Scientist: The target is a carboxymuconolactone decarboxylase-like domain-containing protein from Pseudomonadota: MTTLNIHPKKHLPESIHYLYQVHQNILDLDLIARSLYHLVLLRASQINGCAFCVKMHIAEALADGEVQSRLDRLVVWRHCNDYTDQEKAAFAWVEALTTLHALTDYEPLRITLLKYFSEPQISALTLLIGMINLWNRIAISQH

The starting antibody Fv is: VH: QVQLVQSGAEVKKPGASVKVSCKAFGYNLIFFEVHWVRQAPGQGLEWVGWINVYNGRTNYAQKFQGRVTMTRDTSISTAYMELSRLRSDDTAVYYCARDWGTLENLVIWGQGTMVTVSS VL: DIQMTQSPSSVSASVGDRVTIACRASESIGKSLNWYQQRPGKAPQLLIYAAKFLYSGVPSRFSGSGSGTDFTLTINSLQPEDFATYYCQQYLSDESTFGGGTKLEIK

Predicted complex (target, then binder):
Amino acid sequence: MTTLNIHPKKHLPESIHYLYQVHQNILDLDLIARSLYHLVLLRASQINGCAFCVKMHIAEALADGEVQSRLDRLVVWRHCNDYTDQEKAAFAWVEALTTLHALTDYEPLRITLLKYFSEPQISALTLLIGMINLWNRIAISQH
Amino acid sequence: QVQLVQSGAEVKKPGASVKVSCKAFGYNLIFFEVHWVRQAPGQGLEWVGWINVYNGRTNYAQKFQGRVTMTRDTSISTAYMELSRLRSDDTAVYYCARDWGTLENLVIWGQGTMVTVSS
Amino acid sequence: DIQMTQSPSSVSASVGDRVTIACRASESIGKSLNWYQQRPGKAPQLLIYAAKFLYSGVPSRFSGSGSGTDFTLTINSLQPEDFATYYCQQYLSDESTFGGGTKLEIK
Repeated sequence: MTTLNIHPKKHLPESIHYLYQVHQNILDLDLIARSLYHLVLLRASQINGCAFCVKMHIAEALADGEVQSRLDRLVVWRHCNDYTDQEKAAFAWVEALTTLHALTDYEPLRITLLKYFSEPQISALTLLIGMINLWNRIAISQH
Repeated sequence: QVQLVQSGAEVKKPGASVKVSCKAFGYNLIFFEVHWVRQAPGQGLEWVGWINVYNGRTNYAQKFQGRVTMTRDTSISTAYMELSRLRSDDTAVYYCARDWGTLENLVIWGQGTMVTVSS
Repeated sequence: DIQMTQSPSSVSASVGDRVTIACRASESIGKSLNWYQQRPGKAPQLLIYAAKFLYSGVPSRFSGSGSGTDFTLTINSLQPEDFATYYCQQYLSDESTFGGGTKLEIK
């Protein structure tokens, strides 16, 4: 006896289309570098435990010229010299917005982000983090 | 660019089997479903089934249950469809196609493989 | 399984004409319907997904509509490259099915 698998994309294709349009709109603003985009999606996927998403984002990052060693060590980015301070500011933001903790103080993180990103860029990064968390949940729901 | 390249044309006798390959090229790998769709000469499109390349799960159209087997080799980015106990009405062009993300839109198609079953 | 019926099976039209192609599902499929174009000797290409959304690069003269069981593909102001065969496909059920096709021929 198999558990019923429910596919949001099959039943609600119009809603899924609009979600993809929002995602594409964020990308079309060209506010976040392609390399950072892949790392953000990968880091959130690692935190959320989406095995399929992790494999997919690694493959896409490599196809766009990312190096394997930077992908391998992303899970421990705080303790590596493989990333710029700009990238690390973004990774901290990914973690804070993916693992929501009631006591987190977001103001120091925003101050750090403002050293490297404009307010429109931080807004795009924030929406992108929300989008990948949404996609991770949809994918995991179909495991 | 992602491309799907299929194996060459096959001529088979009734009762034989055929195995068609579908190899992915480009920077995208087969992470989702590869669908197989056939088209008899002068006829419409007929869905045969899919294989999830990531985990190997399959789903076949009822018409082909027991005669079709879909497999994959992730190390060479290749999906396969094998159809057994061939009969003349299996003569068709067999296409592989990959969906686009989670929408099950068959966006990337192979060039097709002609399988001719004749005595 | 869900049967898809296309009509007409063929249509003859001229450049500049407006053509409407119908697709009917044997039971409700919501909006889980795609349209494909197939030129002779070529693999099919996606035109419209989720009943109404144009795939990237598809000209705006194509439109789709419908929900539930009744769907249409409309081509406004036909161009020479539009003479092809058109298929609908439902993907709601575990066994996906195509319509029988509509061949669009130059008059």

All structures and changes in binding here are computed, not measured.

Numbering sequentially along each chain, with H: and L: marking the binder's heavy and light chains, the first replacement is L:F53L. L:Phe53 in CDR-L2 lies against target Glu14, His17 and Tyr18. Does leucine raise binding?

Colleague: It doesn't; it lowers predicted binding sharply. The variant cannot be placed reliably on the target, so its contacts are unknown. Leucine may lack the broad, flat face needed to cover this stretch of helix.

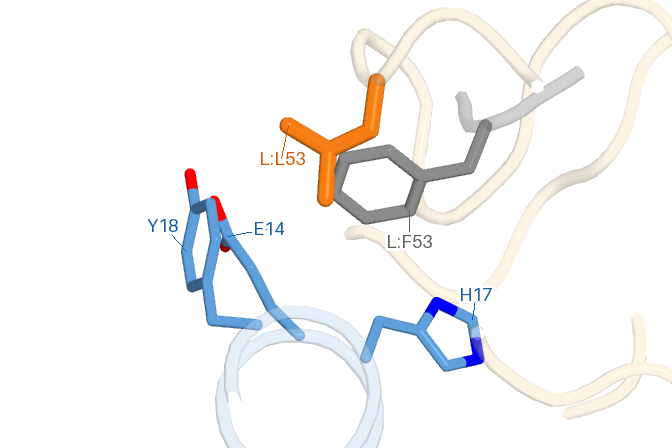
L:F53L, with the old side chain gray, the new one orange, and target Glu14, His17 and Tyr18 blue. Throughout, dashed lines are the polar contacts of just the one model drawn; the discussion ignores those that don't recur across predictions.

Scientist: L:Tyr91 in CDR-L3 only grazes target Lys9, Lys10 and Pro13. After L:Y91F, how well does the antibody bind?

Colleague: Better than before, by prediction, so this becomes the template for further replacements. L:Phe91 settles against target Lys10 and Pro13, perhaps because the hydroxyl at the ring's tip fitted poorly.

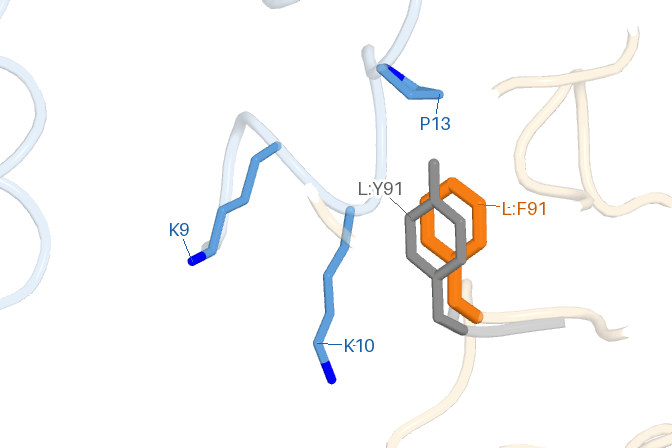
L:Y91F beside target Lys9, Lys10 and Pro13.

Scientist: H:Tyr27 in CDR-H1 touches and hydrogen-bonds to target Glu60. Does H:Y27N undermine what the template does well?

Colleague: No, predicted binding keeps pace, and the template stays. H:Asn27 skims target Ala59 and Ala63. H:Phe31 loses target Phe52, Lys55 and Met56, while H:Phe32 gains target Phe52 and H:Thr102 gains target Trp135, which may compensate.

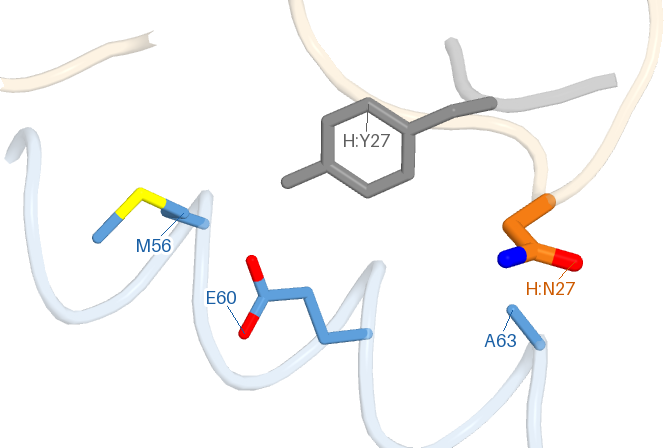
H:Y27N beside target Met56, Glu60 and Ala63.

Scientist: L:F53Q again replaces the ring covering target Glu14, His17 and Tyr18. Is binding lower or higher?

Colleague: Far lower in the prediction, with no dependable bound arrangement, so L:Phe53 stays. Neither a polar nor an aliphatic substitute serves, suggesting that the aromatic ring itself matters.

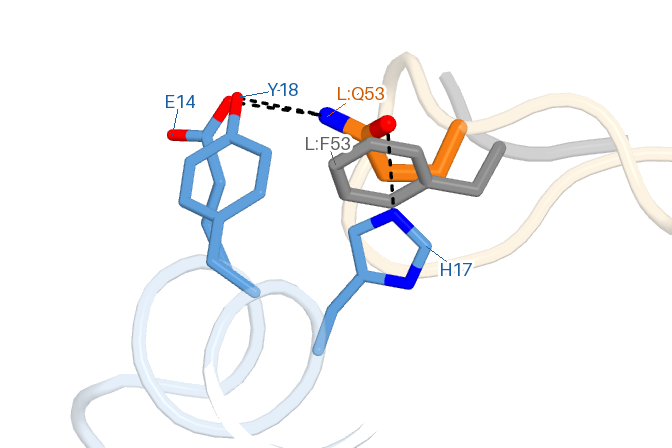
L:F53Q beside target Glu14, His17 and Tyr18.

Scientist: H:Leu103 in CDR-H3 rests on target Ile16 and His17. Say whether H:L103D raises binding.

Colleague: It doesn't; predicted binding is flat, and leucine stays. H:Asp103 hardly reaches target Lys9, and H:Glu104 loses its packing and salt bridge with that lysine. The contacts don't explain why these losses cost so little.

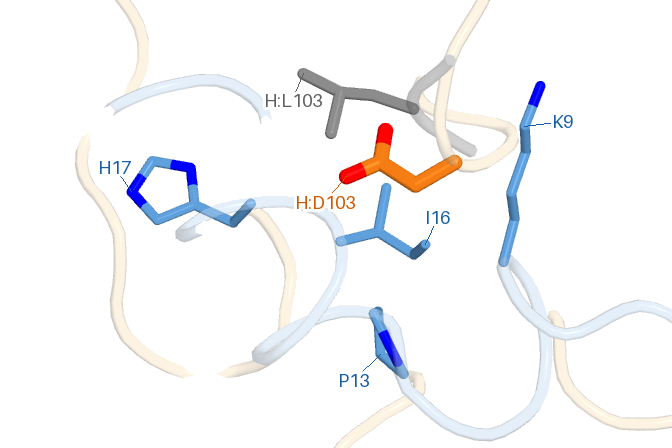
H:L103D beside target Lys9, Pro13, Ile16 and His17.

Scientist: H:Ile30 in CDR-H1 brushes target Lys55, while L:Lys52 in CDR-L2 lies against target Glu14 and forms a salt bridge with it. How well does H:I30E+L:K52R bind?

Colleague: It is expected to bind better, and both replacements enter the template. H:Glu30 meets target Lys55 in a salt bridge. L:Arg52 keeps the bridge to target Glu14, without the packing, and hydrogen-bonds to target Tyr18. H:Glu104 loses its packing against target Lys9. Added charge pairing and arginine's wider hydrogen-bonding reach could both help, but neither replacement can be credited alone.

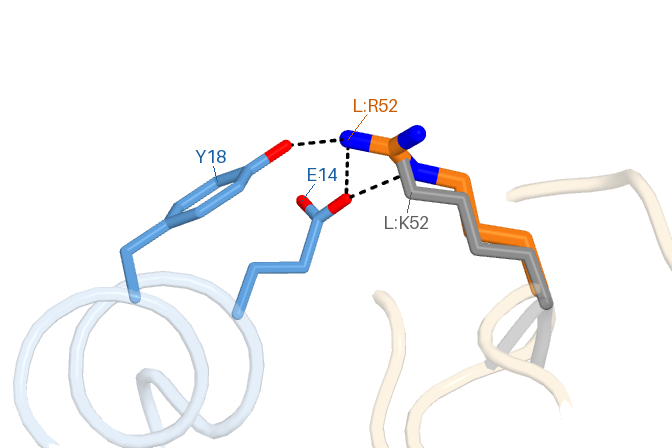
L:K52R beside target Glu14 and Tyr18.

Scientist: H:Trp100 in CDR-H3 leans on target Tyr20. Does H:W100H undermine the template?

Colleague: No, it is predicted to build on it, and it is carried forward. H:His100 still touches target Tyr20 and adds a hydrogen bond to it. H:Leu103 gains contact with target His17, and H:Glu104 with target Lys9. The smaller, polar ring may let the loop seat more closely.

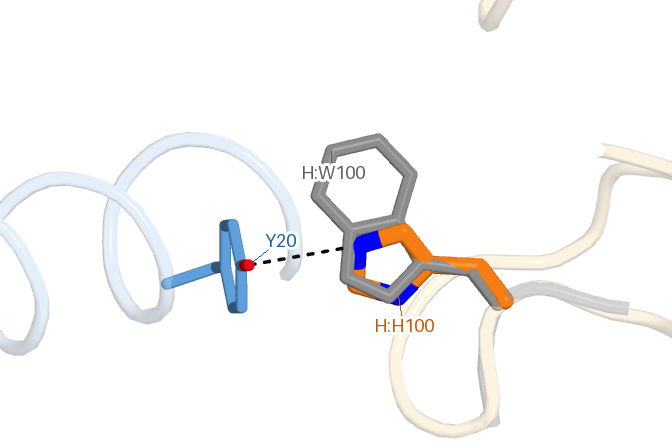
H:W100H beside target Tyr20.

Scientist: L:Leu92 in CDR-L3 sits against target His11. Is binding lower or higher after L:L92T?

Colleague: Neither; computed binding is essentially the same, and leucine stays. L:Thr92 only skims target Lys10 and His11. H:Glu33 gains salt bridges to target Lys9 and Lys10, and H:Trp50 meets target His7, possibly offsetting the shorter side chain.

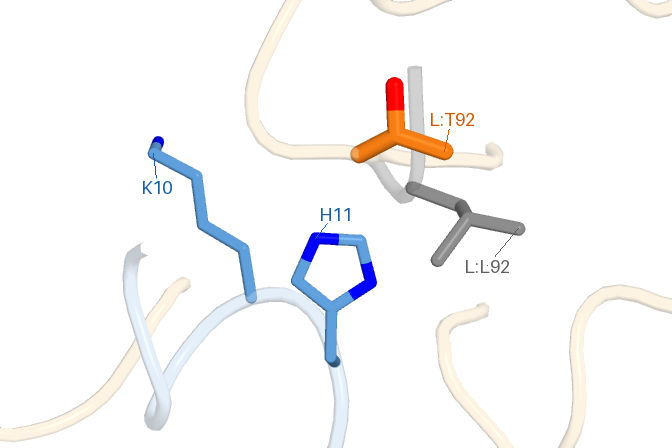
L:L92T beside target Lys10 and His11.

Scientist: The framework residue L:Tyr49 contacts and hydrogen-bonds to target His17. Does L:Y49Q raise binding?

Colleague: It doesn't; modelled binding is level, so tyrosine remains. L:Gln49 makes only glancing contact with target Pro13 and His17, while H:Leu103 picks up target Tyr20. The tyrosine's hydrogen bond appears dispensable.

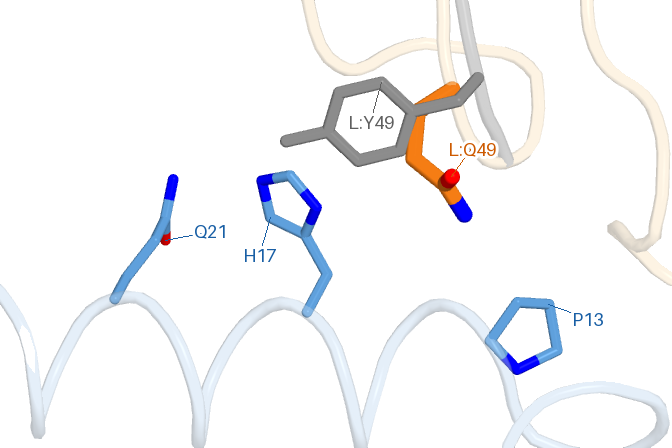
L:Y49Q beside target Pro13, His17 and Gln21.

Scientist: L:Ser93 in CDR-L3 just reaches target Lys10. After L:S93I, how well does the variant bind?

Colleague: About as well as before, by prediction, and the template is unchanged. Isoleucine makes the same marginal contact, so its extra hydrophobic surface probably finds nothing to cover.

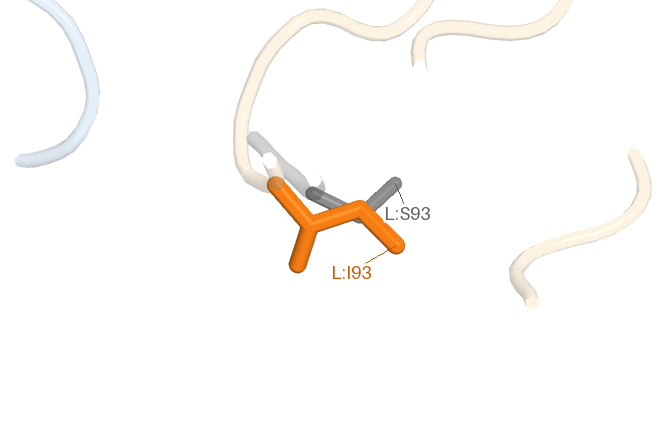
L:S93I, with no target residue close enough to draw.

Scientist: L:Ser32 in CDR-L1 hydrogen-bonds to the backbone of target Lys10. Does L:S32L undermine the template?

Colleague: Yes, predicted binding falls steeply, and serine stays. L:Leu32 presses on target Pro13, the hydrogen bond disappears, and L:Leu92 loses target His11. New contacts from H:Glu33, H:Tyr54 and H:Leu103 to target Lys10, Phe52 and Tyr20, respectively, don't make up for it. Added bulk or the missing bond could be responsible.

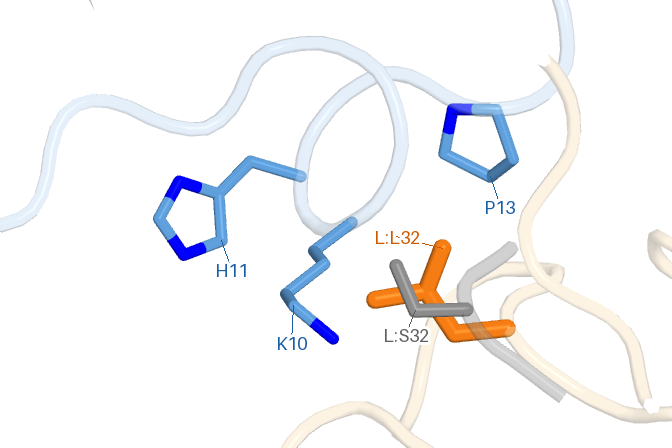
L:S32L beside target Lys10, His11 and Pro13.

Scientist: L:S93G removes the serine side chain that brushes target Lys10. Is binding lower or higher?

Colleague: Neither, in the prediction, so the template stands. L:Gly93 has no lasting target contact. With isoleucine also neutral, this position seems to contribute little.

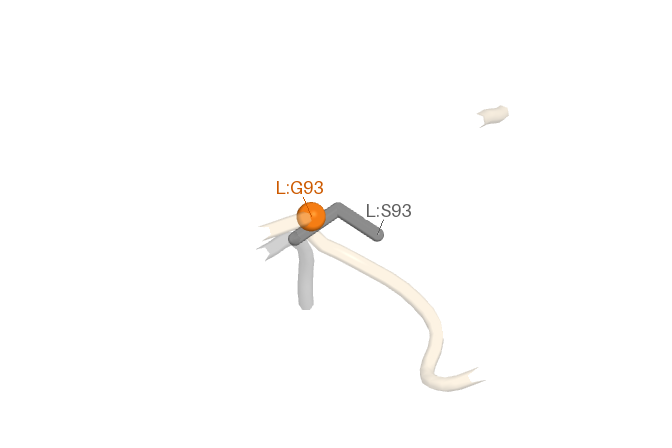
L:S93G, with no target residue near enough to show.

Scientist: L:S32A removes the hydroxyl that bonds to the backbone of target Lys10. Say whether it raises binding.

Colleague: It doesn't; predicted binding is flat, and serine is kept. L:Ala32 lightly touches target Lys10 and Pro13, and H:Leu103 gains target Tyr20. Since alanine also gives up the hydrogen bond, leucine's penalty probably comes from its size.

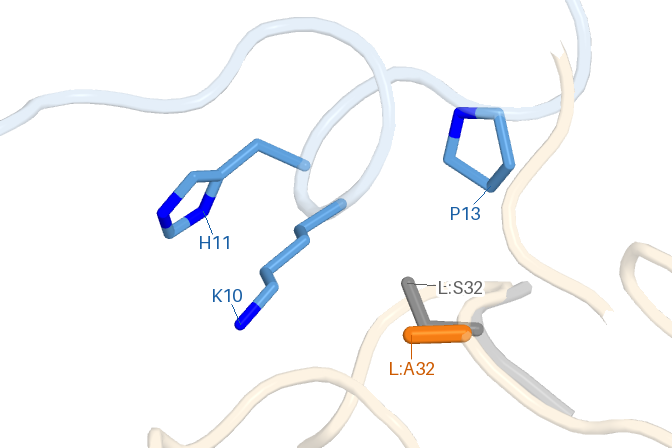
L:S32A beside target Lys10, His11 and Pro13.

Scientist: H:Tyr54 in CDR-H2 lies across target Phe52 and Lys55. How well does the antibody bind after H:Y54K?

Colleague: It is expected to bind less well, so tyrosine stays. H:Lys54 keeps target Phe52 but loses Lys55. A flexible, positive side chain is likely a poor substitute for a ring beside a phenylalanine and another lysine.

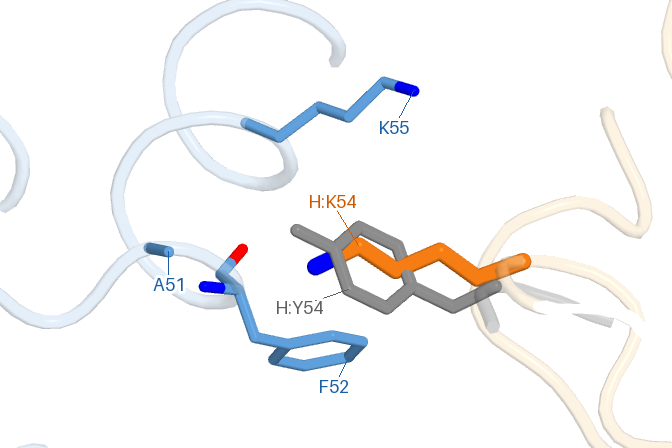
H:Y54K beside target Ala51, Phe52 and Lys55.

Scientist: H:Arg57 in CDR-H2 grazes target Asn5, and H:Thr102 in CDR-H3 nestles against target Tyr20 and Trp135. Does H:R57N+H:T102V undermine the template?

Colleague: No, it keeps pace in the prediction, but isn't adopted. H:Asn57 has no persistent target contact, while H:Val102, shaped much like threonine, keeps the same aromatic neighbours. Target Lys9 loses a hydrogen bond to the H:Gly101 backbone and gains a salt bridge with H:Glu33. The replacements may each be neutral, or may cancel.

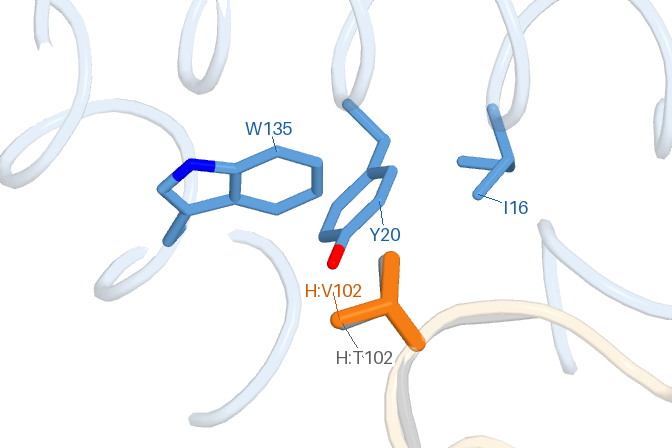
H:T102V beside target Ile16, Tyr20 and Trp135.

Scientist: L:Phe91 rests against target Lys10 and Pro13. Is binding lower or higher after L:F91T?

Colleague: Neither; predicted binding is about the same, and phenylalanine stays. The L:Thr91 backbone hydrogen-bonds to target Lys10, H:Glu104 forms a salt bridge with that lysine, and H:Leu103 reaches target Tyr20. A ring seems optional here, consistent with tyrosine's drawback being its far-reaching hydroxyl.

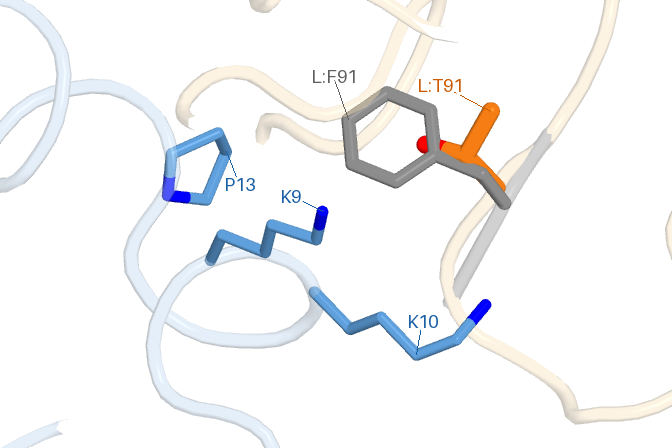
L:F91T beside target Lys9, Lys10 and Pro13.

Scientist: Which variant ranks highest overall?

Colleague: The one carrying L:Y91F+H:I30E+L:K52R+H:W100H, predicted to bind far better than the start, with a confidently modelled interface: VH: QVQLVQSGAEVKKPGASVKVSCKAFGYNLEFFEVHWVRQAPGQGLEWVGWINVYNGRTNYAQKFQGRVTMTRDTSISTAYMELSRLRSDDTAVYYCARDHGTLENLVIWGQGTMVTVSS VL: DIQMTQSPSSVSASVGDRVTIACRASESIGKSLNWYQQRPGKAPQLLIYAARFLYSGVPSRFSGSGSGTDFTLTINSLQPEDFATYYCQQFLSDESTFGGGTKLEIK

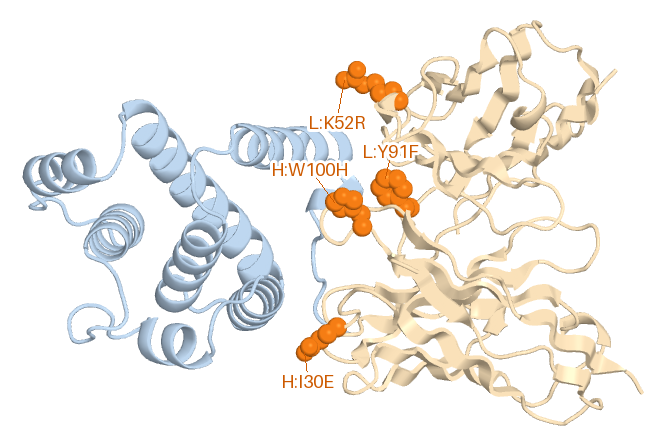
The final complex, with the target pale blue, the binder pale orange, and side chains that differ from the start as orange spheres.

Scientist: What does this target want from a binder?

Colleague: Along the target helix bearing Glu14, His17 and Tyr18, the predictions most strongly favor an aromatic ring at L:53 and a small residue at L:32. They also prefer histidine to tryptophan at H:100, against target Tyr20, and phenylalanine to tyrosine at L:91, where threonine does about as well. Near target Phe52 and Lys55, they favor an aromatic H:54. Glutamate at H:30 and arginine at L:52, facing target Lys55 and Glu14, are favored as a pair.

H:27, H:103, L:49, L:92 and L:93 tolerate the replacements tried, as do H:57 and H:102 together. The predictions argue against leucine or glutamine at L:53, bulk at L:32 and lysine at H:54.